# Refining a nanobody against an LprI-like protein

The starting design is a 117-residue nanobody that rests its three CDR loops and part of its framework against a largely helical surface. Its target is the lysozyme inhibitor LprI-like N-terminal domain-containing protein of a Polaromonas species. Every structure and outcome here is computed, and none has been measured.

Target sequence: MKYAMLVLALSAPLAFGQAECDRHCAQVETSAKFKEADAELNRVYKRLLSSLPQAQRSRLRVEQRRWVHDVRDASCTKRIETEWGRSCPTTWCLVAEEQCRASETVERTKQLEEIMVRGPR

Starting nanobody: EVQLVESGGGLVQPGGSLRLSCVGSGRTDIIFFMGWYRQAPGQEPEFLARIFSDGDTSYADSVKGRFTISRDLAKSTVYLQMDYLKPEDTAVYYCNAALRRTFTEAWGQGTQVTVSS

Backbone model:
Amino acid sequence: MKYAMLVLALSAPLAFGQAECDRHCAQVETSAKFKEADAELNRVYKRLLSSLPQAQRSRLRVEQRRWVHDVRDASCTKRIETEWGRSCPTTWCLVAEEQCRASETVERTKQLEEIMVRGPR
Amino acid sequence: EVQLVESGGGLVQPGGSLRLSCVGSGRTDIIFFMGWYRQAPGQEPEFLARIFSDGDTSYADSVKGRFTISRDLAKSTVYLQMDYLKPEDTAVYYCNAALRRTFTEAWGQGTQVTVSS
Repeated sequence: MKYAMLVLALSAPLAFGQAECDRHCAQVETSAKFKEADAELNRVYKRLLSSLPQAQRSRLRVEQRRWVHDVRDASCTKRIETEWGRSCPTTWCLVAEEQCRASETVERTKQLEEIMVRGPR
Repeated sequence: EVQLVESGGGLVQPGGSLRLSCVGSGRTDIIFFMGWYRQAPGQEPEFLARIFSDGDTSYADSVKGRFTISRDLAKSTVYLQMDYLKPEDTAVYYCNAALRRTFTEAWGQGTQVTVSS
């Protein structure tokens, strides 16, 4: 019976290690996806910055700092608080927050690439 | 609360294919992911695959390339396509879901898959 097998499995440290790796491995995978998106954003951002006149360069720096703080990091934290509650007792909400940050980062890269194609207004 | 019902299990020959389905009902709006585990007699449960609410997927190394998870959002249904089945894939297959807000996981009743000639 699977309930009887579950009770016997409580003495099986390998089962705990497998379950913990499942959540930890998801965190590692999601963190890697975010780091790659962030690196690509920084690459595109630096390329755009170097293509602009001084006044527009200063404006972009301010806008990018505000975007990182207000649009990416703060809004993803707020979204997770809204969707998961203010005090999440599971590591799955960390995965969800990092997924949010990665998605916002990819979208920002597209926005900056569009500016490079069309030119600044 | 979320209810999960698996179907599609059965007997298949080695090298064959099966497609499992998992239909979710109830508060499906709070599902963070749906996924598949399996358990053979005397073995610990094994993670196979999951699909997150944003559509991203993850697979165990043991099934990459043979198993594919997919979903139909309109039906609140997740599928596990299993190809090139081996006798070692014989197990009870369980659907599960992780839920936001309640911080719980829902589990289906399981469906038996038997790979034998």

Numbering runs sequentially along each chain, without an antibody scheme. In CDR1, Phe32 lies against the target's Trp84, Trp92, Val95, Ala96 and Gln99, and Phe33 also meets Trp92. In CDR2, Arg50 and Asp56 form salt bridges with the target's Asp22 and Lys33, and framework residues Tyr37 and Phe47 also reach Asp22. CDR3 covers the target's Glu83, Trp84 and the loop around Pro89.

Each round edits the working design, meaning the best so far, and is compared with it. Edits always refer to the nanobody.

## Around the target's Asp22, Trp84 and Trp92

Round 1 combines R50W and F52V in CDR2, and the prediction is far worse than for the working design. Arg50 pairs with the target's Asp22 and leans on Trp92, while Phe52 covers Trp92, Val95 and Gln99. The variant has no reliable placement on the target. Losing either the charge or the ring could be responsible.

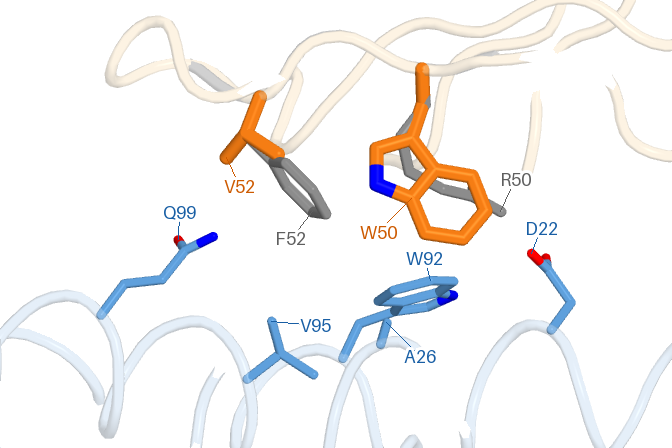
R50W and F52V overlaid on the earlier pose, with old side chains gray, new ones orange, and target residues Asp22, Trp92, Val95 and Gln99 blue. Each close-up shows one of several predicted models, with close polar atoms joined by dashes; a bond that most other predictions lack is treated as absent in the text.

Round 2 makes R100L in CDR3, yielding a binder expected to grip less firmly. Arg100 lies along the target's Glu83 and Trp84, and with leucine the pose becomes uncertain. A long, positive side chain plausibly suits an acid beside an aromatic ring, whereas leucine offers only a shorter nonpolar surface.

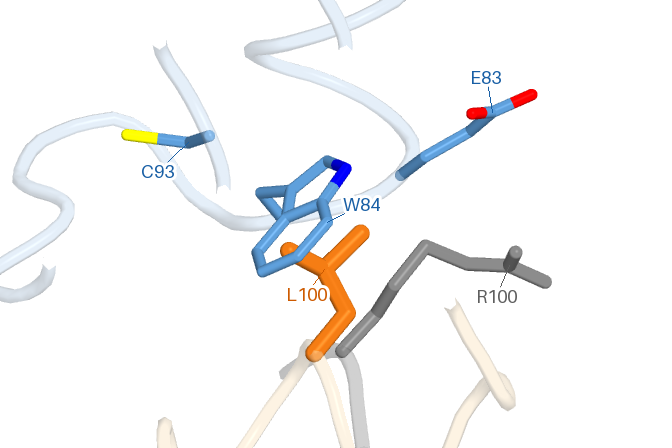
R100L overlaid on the earlier pose, near the target's Glu83 and Trp84.

Round 3 pairs R50H with E105Q in CDR3, a combination predicted to reduce affinity sharply. Histidine is shorter than arginine and mostly uncharged, so it is a doubtful partner for the target's Asp22. Glu105 only grazes the target's Arg23 and Trp92 at this stage. No dependable pose emerges, and the two edits cannot be separated.

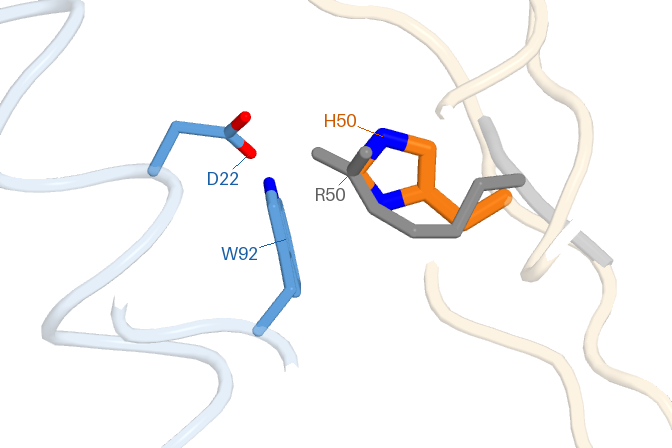
R50H overlaid on the earlier pose, beside the target's Asp22 and Trp92.

In round 4, the modelled effect of F32V with R100W is strongly detrimental. Valine probably cannot span the nonpolar patch that Phe32 fills between the target's Trp84 and Val95, and tryptophan removes the positive charge near Glu83. The variant finds no convincing position.

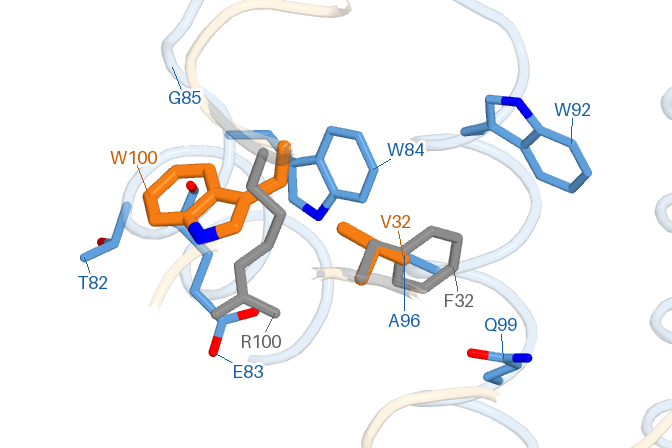
F32V and R100W overlaid on the earlier pose, among the target's Glu83, Trp84, Trp92, Ala96 and Gln99.

## CDR3 and the edge of CDR2

Round 5 makes D56Q and F103E, which are roughly neutral for predicted binding. Gln56 gives up the salt bridge to the target's Lys33, and Glu103 gives up the phenylalanine's packing against Trp84, Cys88 and Pro89. The pose shifts and Phe32 leaves Gln99, but the nanobody's Ala98 meets Trp92, Arg101 meets Trp84, and Glu105 pairs with Arg23. These gains may offset the losses. The working design is unchanged.

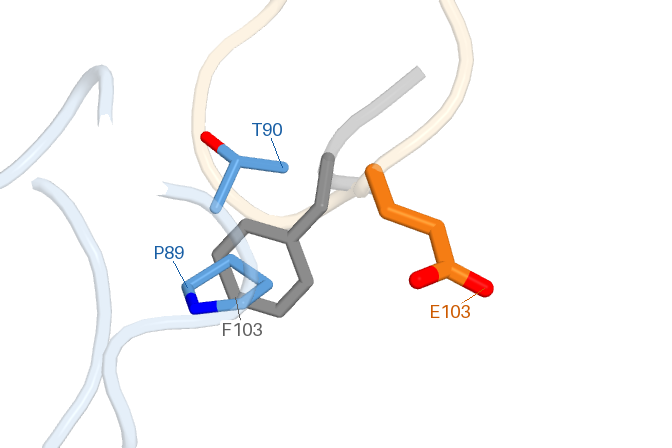
F103E near the target's Pro89 and Thr90, with the old binder overlaid on the new pose.

In round 6, the variant with D54E and R100L is predicted to recognize the target far more poorly. Asp54, in CDR2, only brushes the target's Gln99, while Arg100 again loses its place beside Glu83 and Trp84. The pose is unresolved. Since R100L alone costs less, the longer acid may add to the damage.

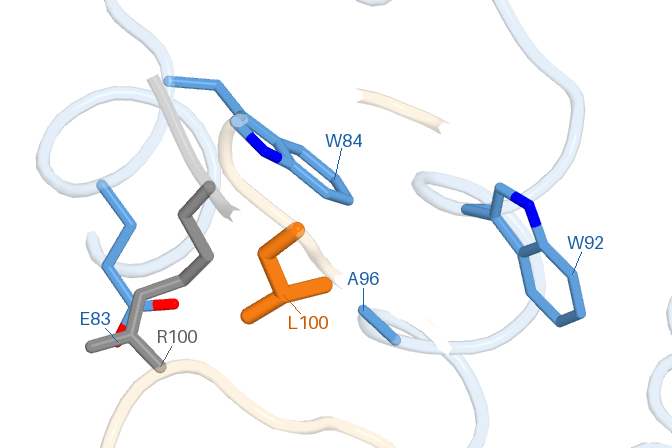
R100L with the target's Glu83, Trp84, Trp92 and Ala96.

Round 7 tries F103T, which is computed to be about equivalent to the working design and is not kept. Threonine sits against the target's Pro89 and Thr90 instead of Trp84 and Cys88. The nanobody shifts, and its Phe47 leaves Asp22. Meanwhile, its Ala98 reaches Trp92, and its Arg101 gains contact with Trp84 and a hydrogen bond to Glu83's backbone. Position 103 apparently does not need a ring.

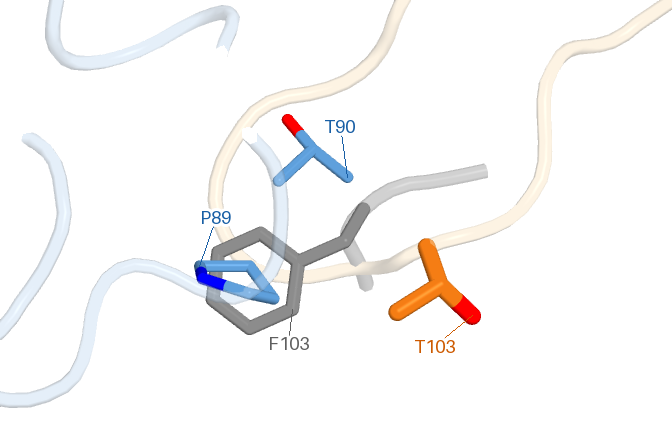
F103T near the target's Pro89 and Thr90, with the old binder overlaid on the new pose.

Round 8 combines R100K and R101Y, yielding a binder expected to hold on much less firmly. Lysine keeps the charge near the target's Glu83 but lacks arginine's flat guanidinium group, and tyrosine replaces a residue that hydrogen-bonds to Thr82's backbone. With no trustworthy pose, it is unclear which matters more.

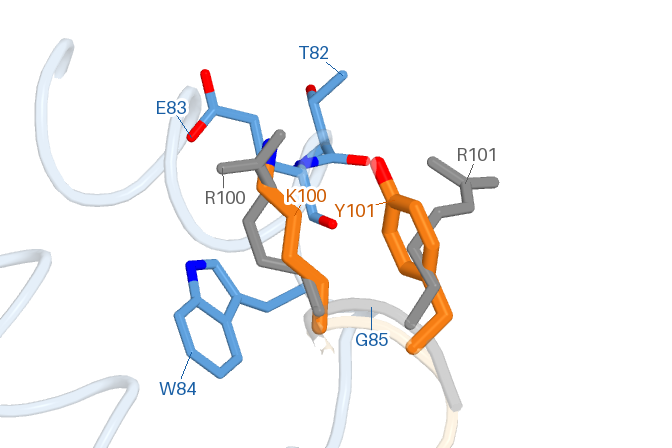
R100K and R101Y overlaid on the earlier pose, beside the target's Thr82, Glu83 and Trp84.

Round 9 introduces I30R and F103Q, together predicted to enhance affinity. Position 30, in CDR1, makes no lasting target contact before or after. Gln103 lies against the target's Trp84 and Pro89, as phenylalanine did, and adds hydrogen bonds to the backbone of Trp84 and Ser87. An amide suits exposed backbone, which makes it an appealing explanation, though neither edit is tested alone. Both enter the working design.

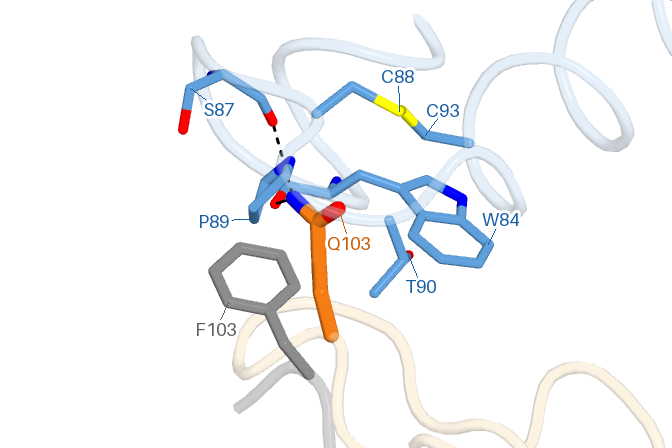
F103Q among the target's Trp84, Ser87, Cys88, Pro89 and Thr90.

## Near the target's Gln99 and Val95

In round 10, the modelled effect of D54N is favorable, and the edit is carried forward. Asparagine, like aspartate, only skims the target's Gln99, so the contacts do not explain the gain. Removing a charge while keeping a small polar shape may help.

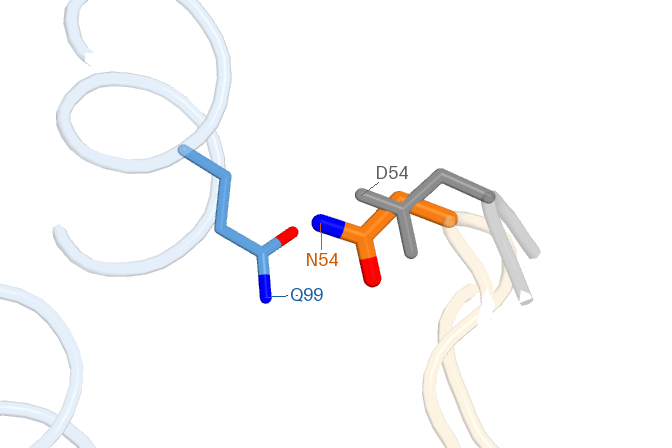
D54N beside the target's Gln99.

Round 11 pairs N54V with T57D, which is highly detrimental as far as predicted binding goes. Both CDR2 positions remain marginal, 54 near the target's Gln99 and 57 near Lys33, and the nanobody's Trp107 even gains contact with the target's Pro13. The contacts do not account for the drop. A branched side chain or a new charge might disturb the loop itself.

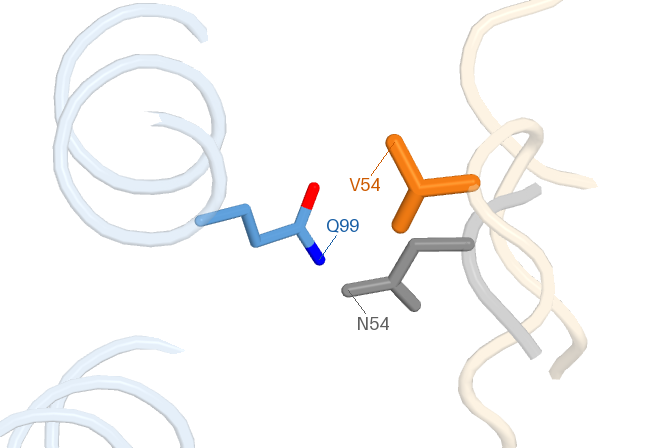
N54V beside the target's Gln99.

In round 12, with F32L and A98V, computed recognition of the target is much poorer. Leucine keeps position 32 nonpolar but loses the flat ring, and valine adds bulk in CDR3 where Ala98 just reaches the target's Trp92. Either could spoil the fit, and no reliable pose remains.

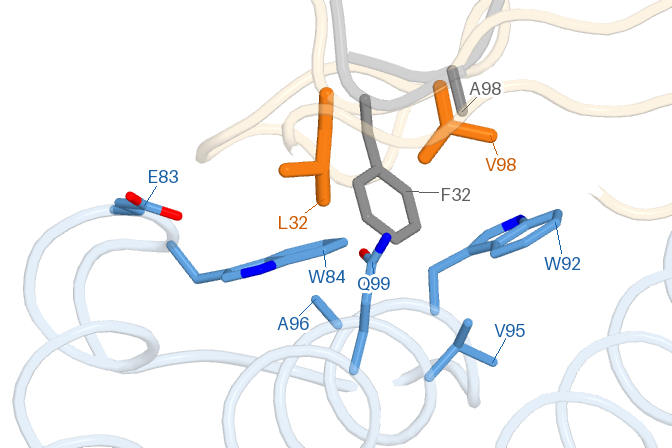
F32L and A98V among the target's Trp84, Trp92, Val95, Ala96 and Gln99.

Round 13 makes F32W and N54L, predicted to be far worse than the working design. Tryptophan may be too large for the patch between the target's Trp84 and Val95, while leucine removes the amide near Gln99. The placement is again uncertain.

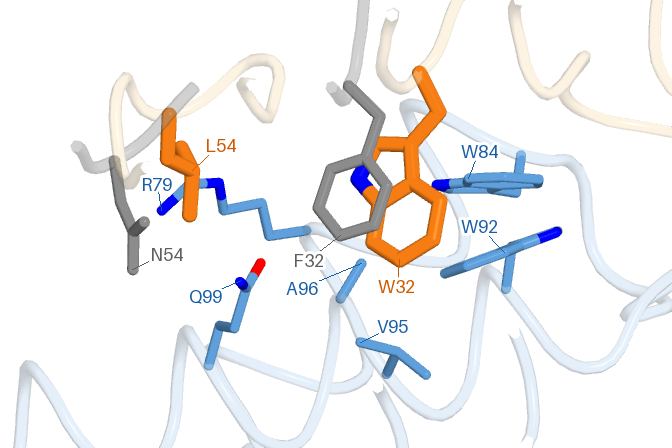
F32W and N54L near the target's Trp84, Trp92, Val95 and Gln99.

## Polar contacts with the target's Trp92, Glu29 and Trp84

Round 14 makes E105D, yielding a binder expected to grip far less firmly. In the working design, Glu105 now hydrogen-bonds to the target's Trp92. Aspartate has the same charge but is one carbon shorter, and it scarcely reaches that residue. The pose shifts, Arg50 comes off Trp92, and Gln103 loses its bond to Trp84's backbone. Arg101 trades its backbone-to-backbone bond with Glu83 for other contacts along Thr82 to Trp84. Charge alone appears insufficient at position 105.

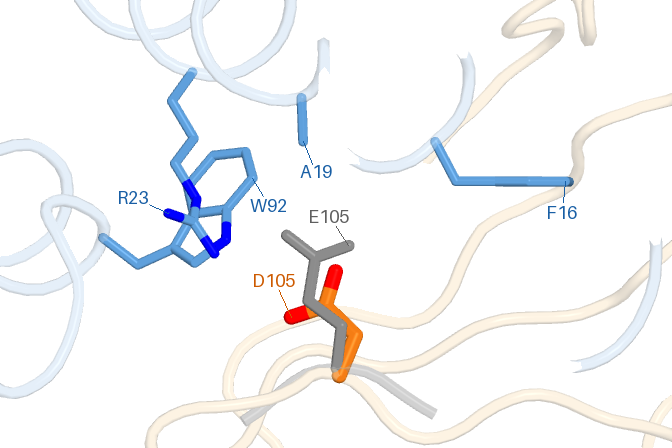
E105D near the target's Phe16, Ala19, Arg23 and Trp92.

Round 15 tries E105A, which is predicted to be strongly affinity-reducing. Alanine makes no stable contact with the target, and the nanobody's Arg50, Arg101 and Gln103 change just as they do with aspartate. This suggests that Glu105's bond to Trp92 helps hold other contacts in place.

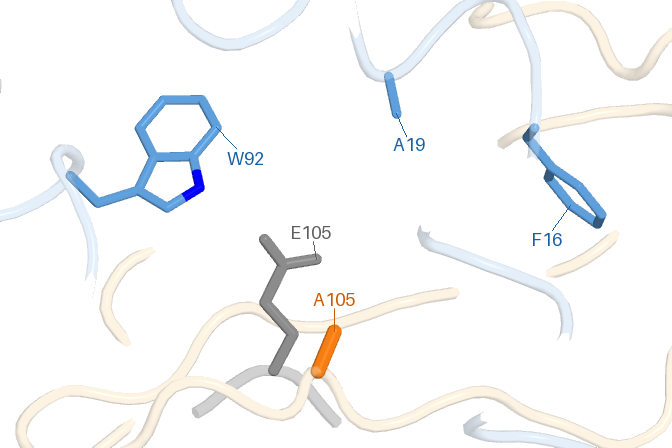
E105A near the target's Phe16, Ala19 and Trp92.

In round 16, the modelled effect of S58N in CDR2 is about neutral. Asparagine preserves serine's hydrogen bond to the target's Glu29 and adds contact with Ala26, without evident benefit. Either donor seems adequate, and the working design keeps serine.

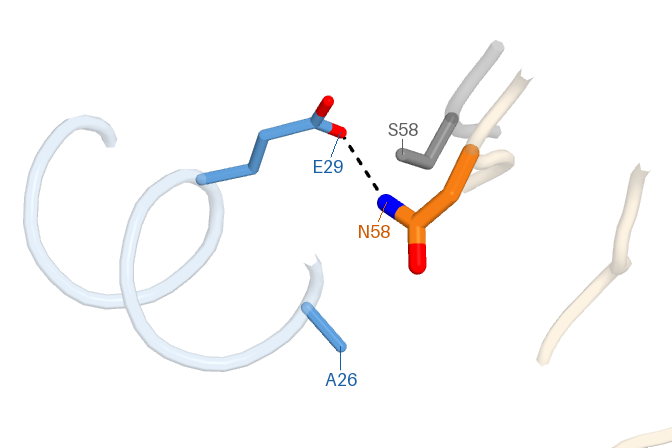
S58N beside the target's Ala26 and Glu29.

Round 17 combines S58T and E105Y, which is detrimental to predicted binding. Thr58 still bonds to the target's Glu29, and Tyr105 both bonds to Trp92 and rests against it. Arg101, however, exchanges its backbone-to-backbone bond with Glu83 for a bond to Thr82's backbone. Keeping the local hydrogen bonds may not be enough if CDR3 settles differently.

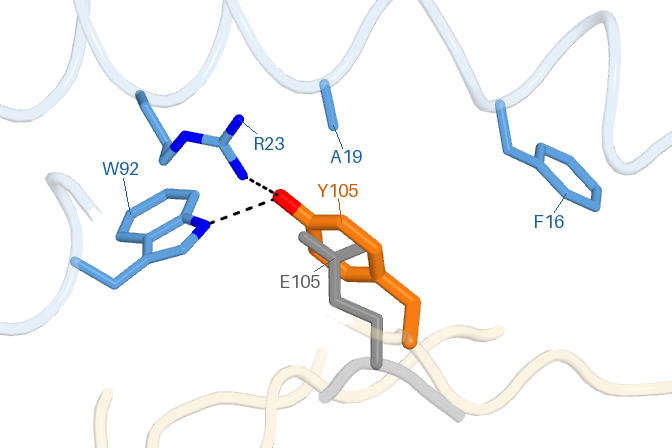
E105Y near the target's Phe16, Ala19, Arg23 and Trp92.

In round 18, the variant with F33W and Q103I is predicted to recognize the target less well. Trp33 meets the target's Trp92, as phenylalanine did. Ile103 lies against Pro89 and Thr90, and its side chain cannot make glutamine's bonds to Trp84 and Ser87. Glu105 loses its bond to Trp92, and Arg101 again swaps its backbone pairing with Glu83 for other nearby contacts. The lost polar bonds are a likely cause, though the larger ring may contribute.

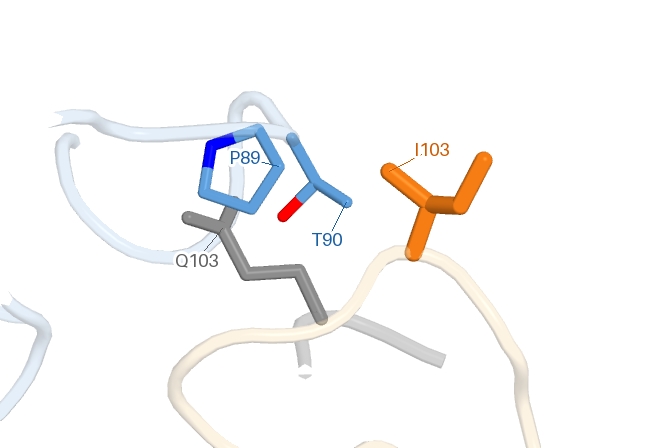
Q103I near the target's Pro89 and Thr90, with the old binder overlaid on the new pose.

## What this target wants

The best design overall comes from round 10 and carries I30R, D54N and F103Q. It is predicted to bind far better than the start, with moderate confidence in the modelled interface.

Final nanobody: EVQLVESGGGLVQPGGSLRLSCVGSGRTDRIFFMGWYRQAPGQEPEFLARIFSNGDTSYADSVKGRFTISRDLAKSTVYLQMDYLKPEDTAVYYCNAALRRTQTEAWGQGTQVTVSS

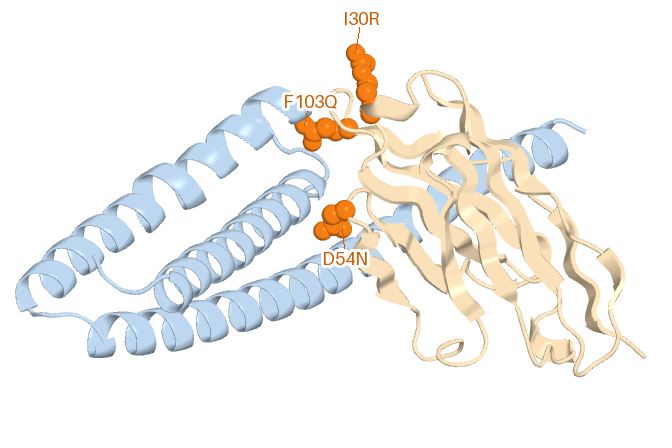
The whole final complex, with the target pale blue, the binder pale orange, and side chains that differ from the start as orange spheres.

The predictions favor an aromatic center, with the nanobody's Phe32, Phe33 and Phe52 gathered on the target's Trp92 and its neighbors. Every variant that shrinks or enlarges these rings fares worse, although each carries a second edit.

Around that center, they favor long, charged side chains: Arg50 for the target's Asp22, Arg100 for Glu83 and Trp84, and Glu105 for Trp92. The nanobody's Arg101 and Gln103 secure the target's backbone at Glu83, Trp84 and Ser87. At the edges, the predictions favor asparagine over aspartate at position 54 and accept serine or asparagine at 58. The Asp56 salt bridge looks negotiable.

The predictions argue against shortening Glu105, replacing Arg50 or Arg100, and adding nonpolar bulk at positions 54 or 98, though only the losses at 100 and 105 are shown by single edits. Above all, they favor keeping CDR3's hydrogen bonds together, since new contacts do not reliably make up for breaking them.